# Tuning an antibody against an Hsp20 family protein

Our target was an Hsp20/alpha crystallin family protein from Phycisphaerae. The site lay mostly on its strands, with help from neighboring loops.

Target sequence: MPIETASEGLFGHLGRGAGKMTDPLQKGFVVYSSDTWTPNVNLYETPASYFVCVDLAGVDKEKIDVEVVNQRLTLKGSRLVPSPDFPDVPGESDPAQKRARVHLMEIDHGPFSRVVELPPDANRDGIVANYRQGMLWIEIPRT

Starting antibody variable domains: VH: EVQLQQSGAELVKPGASVKLSCTASGFTFTNYIMHWVKQRPEQGLEWIGRITPSNGATRYDPKFQGKATITADTSSNSAYLQVSSLTSEDTAVYYCARHYFLDTYFDYWGQGTSVTVSS VL: DIQMTQTTSSLSASLGDRVTISCRASQDIIDFLNWYQQKPDGTVKLLIYYADDLYSGVPSRFSGSGSGTDYSLTISNLEQEDVATYFCQQHFGGIWTFGGGTKLEIK

Predicted structure:
């Protein structure tokens, strides 16, 4: 499990905890105030553009909202929990033996929200977004 | 059914302006970025620019800055291209195309509008 | 500005052939490249995006390849309906640029 810190800088995020939140004070301050999770983000700078990479594996592309206002990139959407509809055991007729039991539930699901503060020379009019293979890439040209 | 219906052919005089329309149906217009593309006779495709209908933001190829103006009207699900100070070099077919905001490609194109600049 | 070059402006081939159309960028465009088909009637359709991803509904005889500055579209088992002009398009930096096009004819 990656070690992640609370949002101590402009572009921080609350990390993916093992299972549920164990102690909100240990992980920072934002997790307790909402039932939303915060996707992990990388922000890259090149001479021509900034690139933002957001880990949104399993998110329906059509449920992702991206907005830039006042140099703030806002990401919102929702991720469904992985389905618990597992195949039947062949030849097993006992309903109790067909139910799955959960031993770990660490994958964040439900509504997500993330804000990324962009440098002043980011040109929001030229944004190009691409959701591919579970990653959302956002190119923001520099002025 | 997805449609991008473009306005009819135009015959216009040099020095005038023309305004072309592209009306969308069959999809949520505000989820798409609209692009305009020029094709002169026997030549390739030239990107003119784009508009984000939900907020009106535009971007142009530098060659068309000041020459072309792209607008949109979300109440009519329409994008528009105005080309000013027409010359014979503006004689072309003009296409609109849609671009889902989380993709990088034009997945549906209008039928094109022929513009002829003639005295 | 990024220039996109398709050095072959026209190409003749026979039914069933395998043809390859090339496209070169003036700089690395990091696979930000699409391929479009324009039929003789002017209809334009997307074939390939992100250099090698096949668009939904496009026949599997179309494929894309390449990286960096050099990209290709390959049509295997050429069919009569493939008579068209093929354009590459880059979108690095939020500016879309088309190649000059390669017209494909069946002889």
């Amino acid at each position: 499990m990656p070690i992640e810190t609370a949002s101590e800088g402009l572009f921080g995020h609350l990390g993916r905890g093992a299972g549920k939140m164990t102690d909100p004070l240990q992980k920072g301050f934002v997790v307790y105030s909402s039932d939303t999770w915060t996707p992990n983000v990388n922000l890259y700078e090149t001479p021509a553009s900034y690139f933002v990479c957001v880990d949104l594996a399993g998110v329906d592309k059509e449920k992702i909202d991206v907005e830039v206002v006042n140099q703030r990139l806002t990401l919102k959407g929702s991720r469904l929990v992985p389905s618990p509809d597992f195949p039947d055991v062949p030849g097993e007729s006992d309903p109790a033996q067909k139910r799955a039991r959960v031993h770990l539930m660490e994958i964040d699901h439900g509504p997500f929200s993330r804000v990324v503060e962009l440098p002043p020379d980011a040109n929001r009019d030229g944004i190009v977004a691409n959701y591919r293979q579970g990653m959302l890439w956002i190119e923001i040209p520099r002025t | 059914e997805v449609q991008l219906q473009q306005s009819g052919a135009e015959l216009v005089k040099p020095g005038a302006s023309v305004k072309l329309s592209c009306t969308a149906s069959g999809f949520t217009f505000t989820n798409y970025i609209m692009h305009w593309v020029k094709q002169r006779p026997e030549q390739g495709l030239e990107w003119i620019g784009r508009i984000t209908p939900s907020n009106g933001a535009t971007r142009y190829d530098p060659k068309f800055q000041g020459k072309a103006t792209i607008t949109a009207d979300t109440s009519s699900n329409s994008a528009y291209l105005q080309v000013s100070s027409l010359t014979s070099e503006d004689t072309a077919v003009y296409y609109c195309a849609r671009h889902y905001f989380l993709d990088t490609y034009f997945d549906y194109w209008g039928q094109g509008t022929s513009v002829t600049v003639s005295s | 500005d990024i220039q996109m070059t398709q050095t072959t402006s026209s190409l003749s081939a026979s039914l069933g052939d395998r043809v390859t159309i090339s496209c070169r960028a003036s700089q690395d465009i990091i696979d930000f490249l699409n391929w479009y088909q324009q039929k003789p009637d002017g209809t334009v359709k997307l074939l390939i995006y992100y250099a090698d991803d096949l668009y939904s509904g496009v026949p599997s005889r179309f494929s894309g390849s390449g990286s960096g500055t050099d990209y290709s579209l390959t049509i295997s088992n050429l069919e009569q309906e493939d008579v068209a002009t093929y354009f590459c398009q880059q979108h690095f930096g939020g500016i879309w640029t088309f190649g000059g096009g390669t017209k494909l004819e069946i002889k």

Every structure and every effect on binding you will meet here was computed from a prediction of the interface, and none was measured. Numbering runs sequentially along each chain, and residues without a heavy-chain or light-chain label belong to the target.

At the start, the third heavy-chain loop lay against Lys61, Ile64, Val66 and the strand from Ala129 to Tyr131. The light chain met Phe51, Val128, Arg132 and Glu139. Each variant was compared with its parent, the best design up to that point.

## 1. Heavy-chain Arg59 and Leu102

We begin with glutamine in place of heavy-chain Arg59 and tryptophan in place of heavy-chain Leu102, which gave a predicted loss. The tryptophan kept leucine's contacts and added Val66, Ala129 and Leu136, while the glutamine lost touch with Gly126. The antibody also shifted, trading hydrogen bonds to Ile127 and Glu139 for others, perhaps a poor exchange.

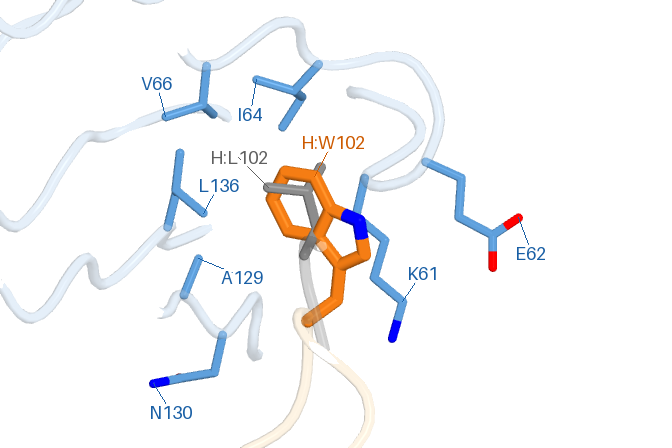
Tryptophan (orange) in place of heavy-chain Leu102 (gray), with target residues in blue, including Ile64, Val66 and Leu136. These views use one predicted model apiece and draw its polar contacts as dashes; the text follows the consensus of the predictions, so the two can differ.

## 2. Light-chain Asp53 and Gly94

Asparagine in place of light-chain Asp53, with alanine in place of light-chain Gly94, scored far below the parent. The aspartate had formed a salt bridge with Arg132, and the glycine had grazed Gly126, Val128, Glu139 and Pro141. The variant could not be placed reliably, so lost charge and crowding remained only possible causes.

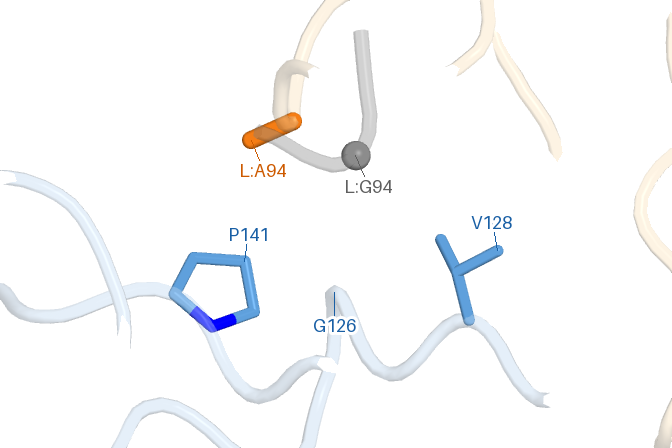
Alanine in place of light-chain Gly94, overlaid on the parent's pose near Gly126, Val128 and Pro141.

## 3. Light-chain His91

Tyrosine in place of light-chain His91 brought a large predicted gain. Histidine had only brushed Val128 and Glu139, whereas tyrosine rested against Val128, its larger ring probably covering that hydrophobic side chain better. This variant became the parent.

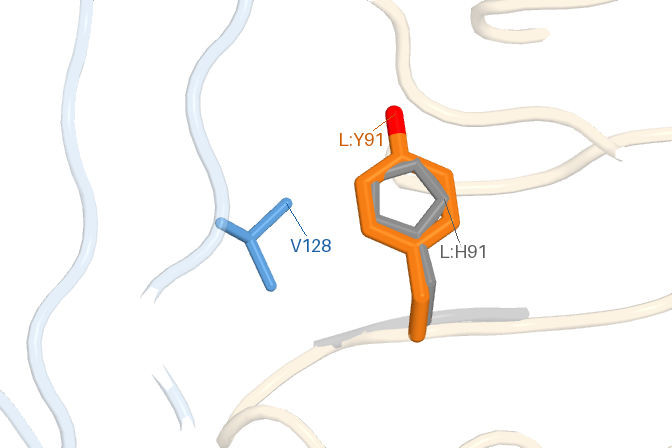
Tyrosine in place of light-chain His91, beside Val128.

## 4. Heavy-chain Thr104

Proline in place of heavy-chain Thr104 scored about level with the parent. Both residues leaned on Asn130, suggesting that this contact did not need threonine's hydroxyl. The threonine stayed.

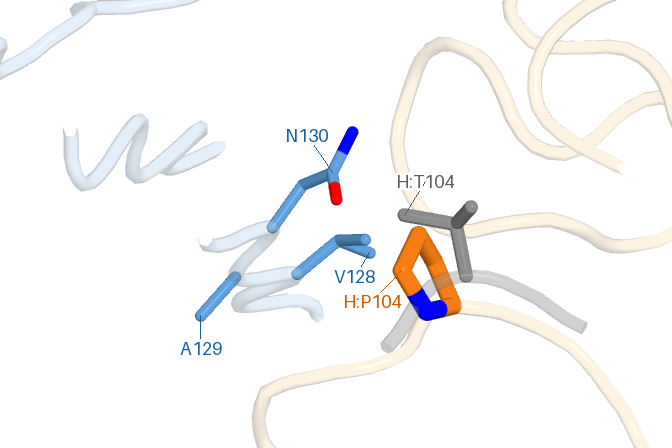
Proline in place of heavy-chain Thr104, with Val128, Ala129 and Asn130.

## 5. Heavy-chain Arg50

With tyrosine in place of heavy-chain Arg50, the variant scored below the parent. Arginine's hydrogen bond to the Ile127 backbone gave way to one from tyrosine to the Asp125 backbone. A flexible, positively charged donor may have suited this target loop better.

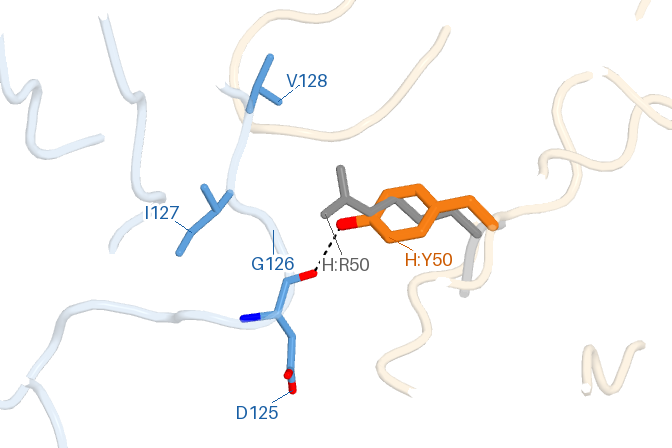
Tyrosine in place of heavy-chain Arg50, alongside Asp125 through Val128.

## 6. Heavy-chain Phe101 and light-chain Phe92

Next came tyrosine in place of heavy-chain Phe101 and methionine in place of light-chain Phe92, for a predicted gain. The tyrosine preserved the ring's contact with Val66 and added hydrogen bonds to the backbone of Ile64 and Val66. The methionine gave up Phe51 and scarcely reached Glu139. The new bonds were a plausible cause, though neither replacement was tried alone. Both were carried into the new parent.

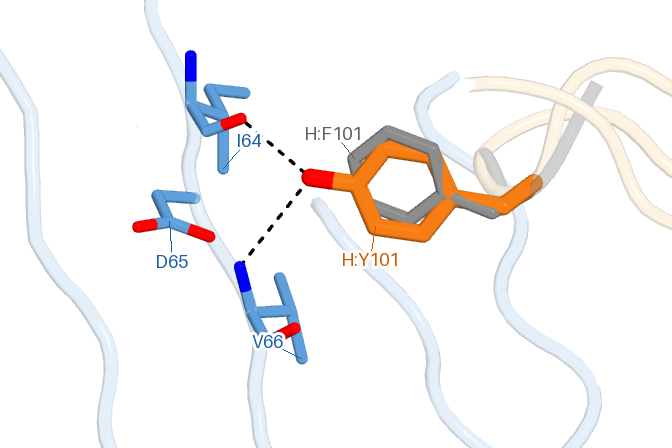
Tyrosine in place of heavy-chain Phe101, with Ile64, Asp65 and Val66.

## 7. Heavy-chain Ser54 and Thr104

Lysine in place of heavy-chain Ser54, together with proline in place of heavy-chain Thr104, left the prediction essentially unchanged. Serine had lacked a stable partner, lysine formed salt bridges with Asp65 and Glu67, and proline retained Asn130. Exposed charge pairs often barely repay the cost of shedding water, which may have applied here. Neither replacement was kept.

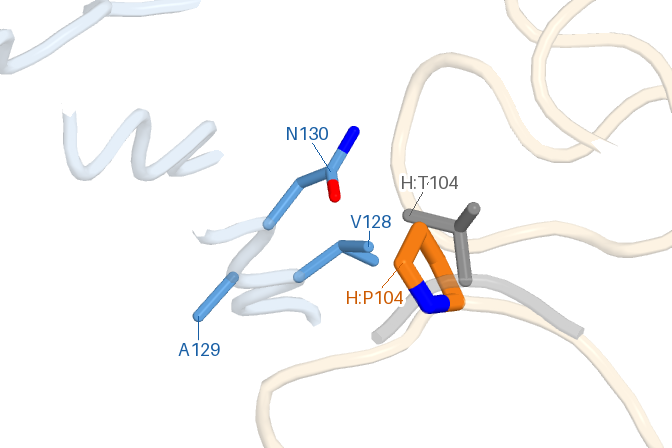
Proline in place of heavy-chain Thr104, near Val128 through Asn130.

## 8. Heavy-chain Tyr101

What about leucine in place of heavy-chain Tyr101? That was a predicted loss. Leucine only skimmed Val66 and Ala129, and both hydrogen bonds to the target backbone vanished. This supported a role for the tyrosine, without separating ring from hydroxyl.

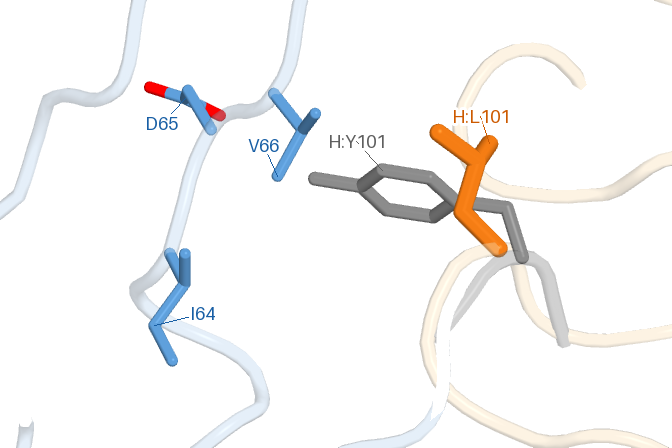
Leucine in place of heavy-chain Tyr101, facing Ile64, Asp65 and Val66.

## 9. Heavy-chain Arg50 and light-chain Tyr50

Valine in place of heavy-chain Arg50 and glutamate in place of light-chain Tyr50 produced a large predicted loss. In this parent, arginine bonded to the backbone of both Asp125 and Ile127; valine made no lasting contact. Glutamate stayed against Arg132 and added a hydrogen bond to Asn130. Given variant 5, losing the arginine probably contributed.

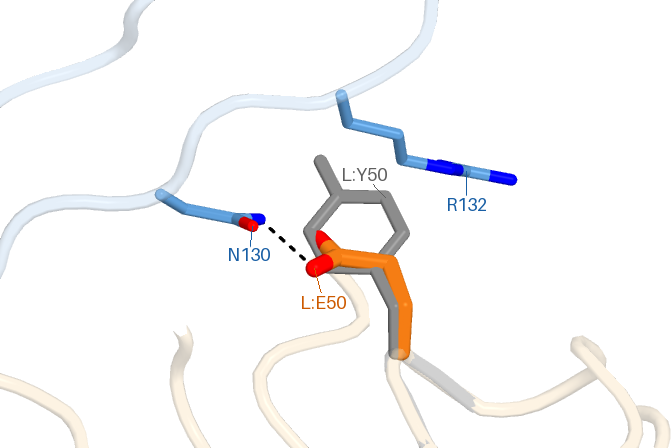
Glutamate in place of light-chain Tyr50, near Asn130 and Arg132, with the parent overlaid on the variant's pose.

## 10. Heavy-chain Leu102 and light-chain Gly93

A variant with valine in place of both heavy-chain Leu102 and light-chain Gly93 scored far below the parent. Leucine had nestled among Lys61, Ile64 and Val66, pairing backbones with Tyr131, while glycine's backbone had bonded to Glu139. No trustworthy arrangement emerged for the variant. Valine branches close to the backbone and might have fitted poorly at either position.

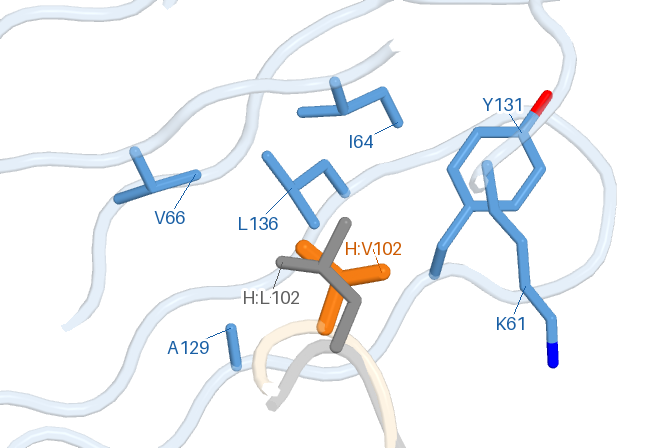
Valine in place of heavy-chain Leu102, with Lys61, Ile64, Val66 and Tyr131.

## 11. Heavy-chain Thr52

Aspartate in place of heavy-chain Thr52 made little predicted difference. Neither side chain consistently touched the target, which likely explained the indifference, and the parent stood.

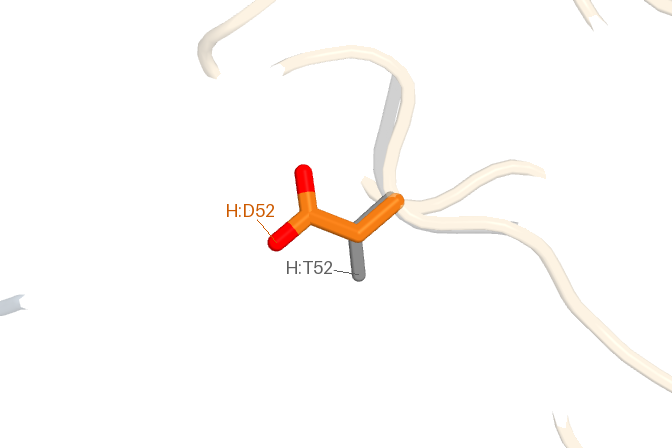
Aspartate in place of heavy-chain Thr52, with no target residue near enough to draw.

## 12. Heavy-chain Tyr100

For leucine in place of heavy-chain Tyr100, the predicted loss was large. Yet leucine still touched Lys61 and added Glu62, although heavy-chain Leu102 slipped off Val66. That slip also occurred harmlessly in variant 7, so the contacts did not explain this result.

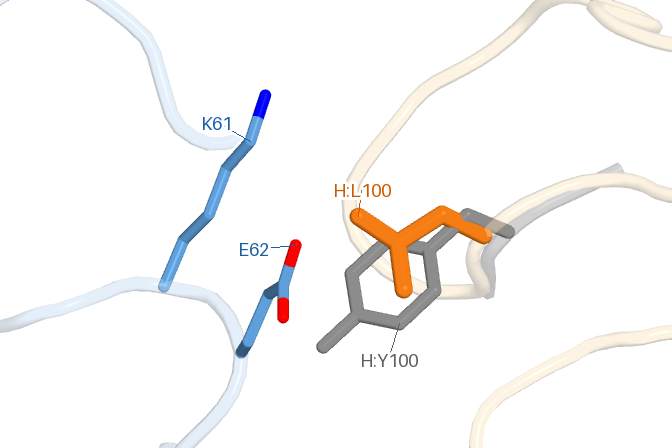
Leucine in place of heavy-chain Tyr100, beside Lys61 and Glu62.

## 13. Heavy-chain Asp103 and light-chain Phe32

Glutamate in place of heavy-chain Asp103, plus glycine in place of light-chain Phe32, roughly tied with the parent. The longer acid preserved the salt bridge to Lys61 and also lay against it, while glycine abandoned Phe51. Either that aromatic contact mattered little or the two effects offset each other. Neither replacement went forward.

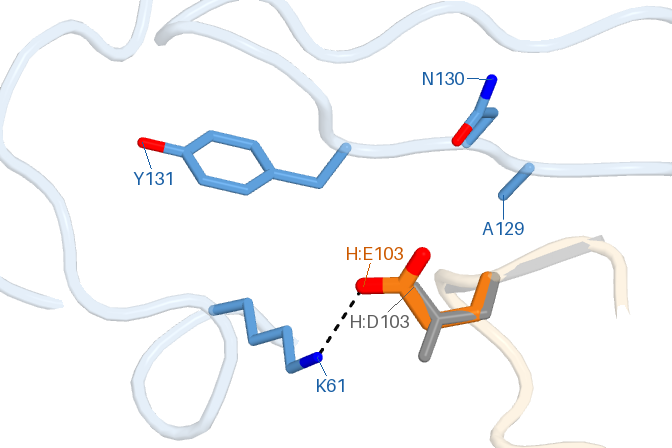
Glutamate in place of heavy-chain Asp103, with Lys61 and Ala129 through Tyr131.

## 14. Heavy-chain Tyr100 and light-chain Tyr91

Histidine in place of heavy-chain Tyr100 and glycine in place of light-chain Tyr91 scored far below the parent. Histidine kept Lys61 and gained a hydrogen bond to Glu62, but glycine hardly reached Val128, and heavy-chain Arg50 lost its bond to Ile127. Variants 3 and 12 suggested that both missing tyrosines could have mattered.

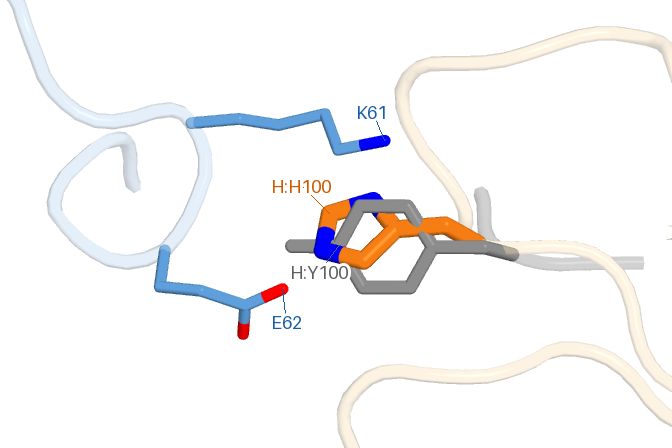
Histidine in place of heavy-chain Tyr100, near Lys61 and Glu62.

## 15. Heavy-chain Leu102

Tyrosine in place of heavy-chain Leu102 was about neutral in the prediction. It retained leucine's contacts, added Ala129 and Leu136, and hydrogen-bonded to the backbone of Ile64 and Val66. Heavy-chain Tyr101 lost those same bonds, however, so one tyrosine apparently just took over from the other. The leucine remained.

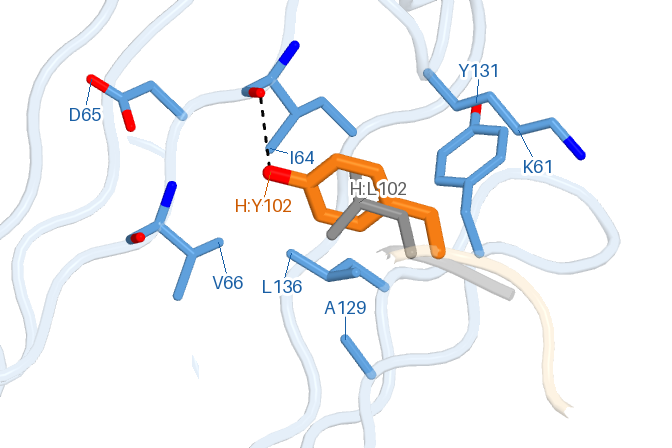
Tyrosine in place of heavy-chain Leu102, among Ile64, Val66, Ala129 and Leu136.

## What this target asked of a binder

The best design was variant 6, which scored far above the start. It carried tyrosine in place of light-chain His91, methionine in place of light-chain Phe92, and tyrosine in place of heavy-chain Phe101.

Final sequences: VH: EVQLQQSGAELVKPGASVKLSCTASGFTFTNYIMHWVKQRPEQGLEWIGRITPSNGATRYDPKFQGKATITADTSSNSAYLQVSSLTSEDTAVYYCARHYYLDTYFDYWGQGTSVTVSS VL: DIQMTQTTSSLSASLGDRVTISCRASQDIIDFLNWYQQKPDGTVKLLIYYADDLYSGVPSRFSGSGSGTDYSLTISNLEQEDVATYFCQQYMGGIWTFGGGTKLEIK

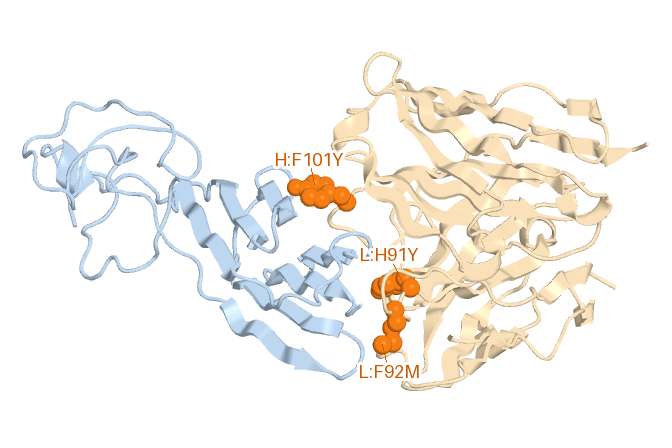
The final complex, with the target pale blue, the antibody pale orange and the replaced side chains as orange spheres.

So what should you take away? The predictions favored an interface centered on the third heavy-chain loop: heavy-chain Tyr100 against Lys61, heavy-chain Tyr101 bonding to the backbone of Ile64 and Val66, leucine or tyrosine at heavy-chain position 102, and an acid at heavy-chain position 103 paired with Lys61. Around that center, they favored light-chain Tyr91 covering Val128 and heavy-chain Arg50 reaching the backbone of Asp125 and Ile127.

They argued against leucine at heavy-chain positions 100 and 101, and against giving up that arginine. More tentatively, since these replacements came in pairs, they favored keeping light-chain Tyr50 and Asp53 beside the target's Arg132, keeping light-chain Gly93 and Gly94 small, and avoiding valine or tryptophan at heavy-chain position 102. Extra salt bridges and broader packing were no guarantee of better predicted binding.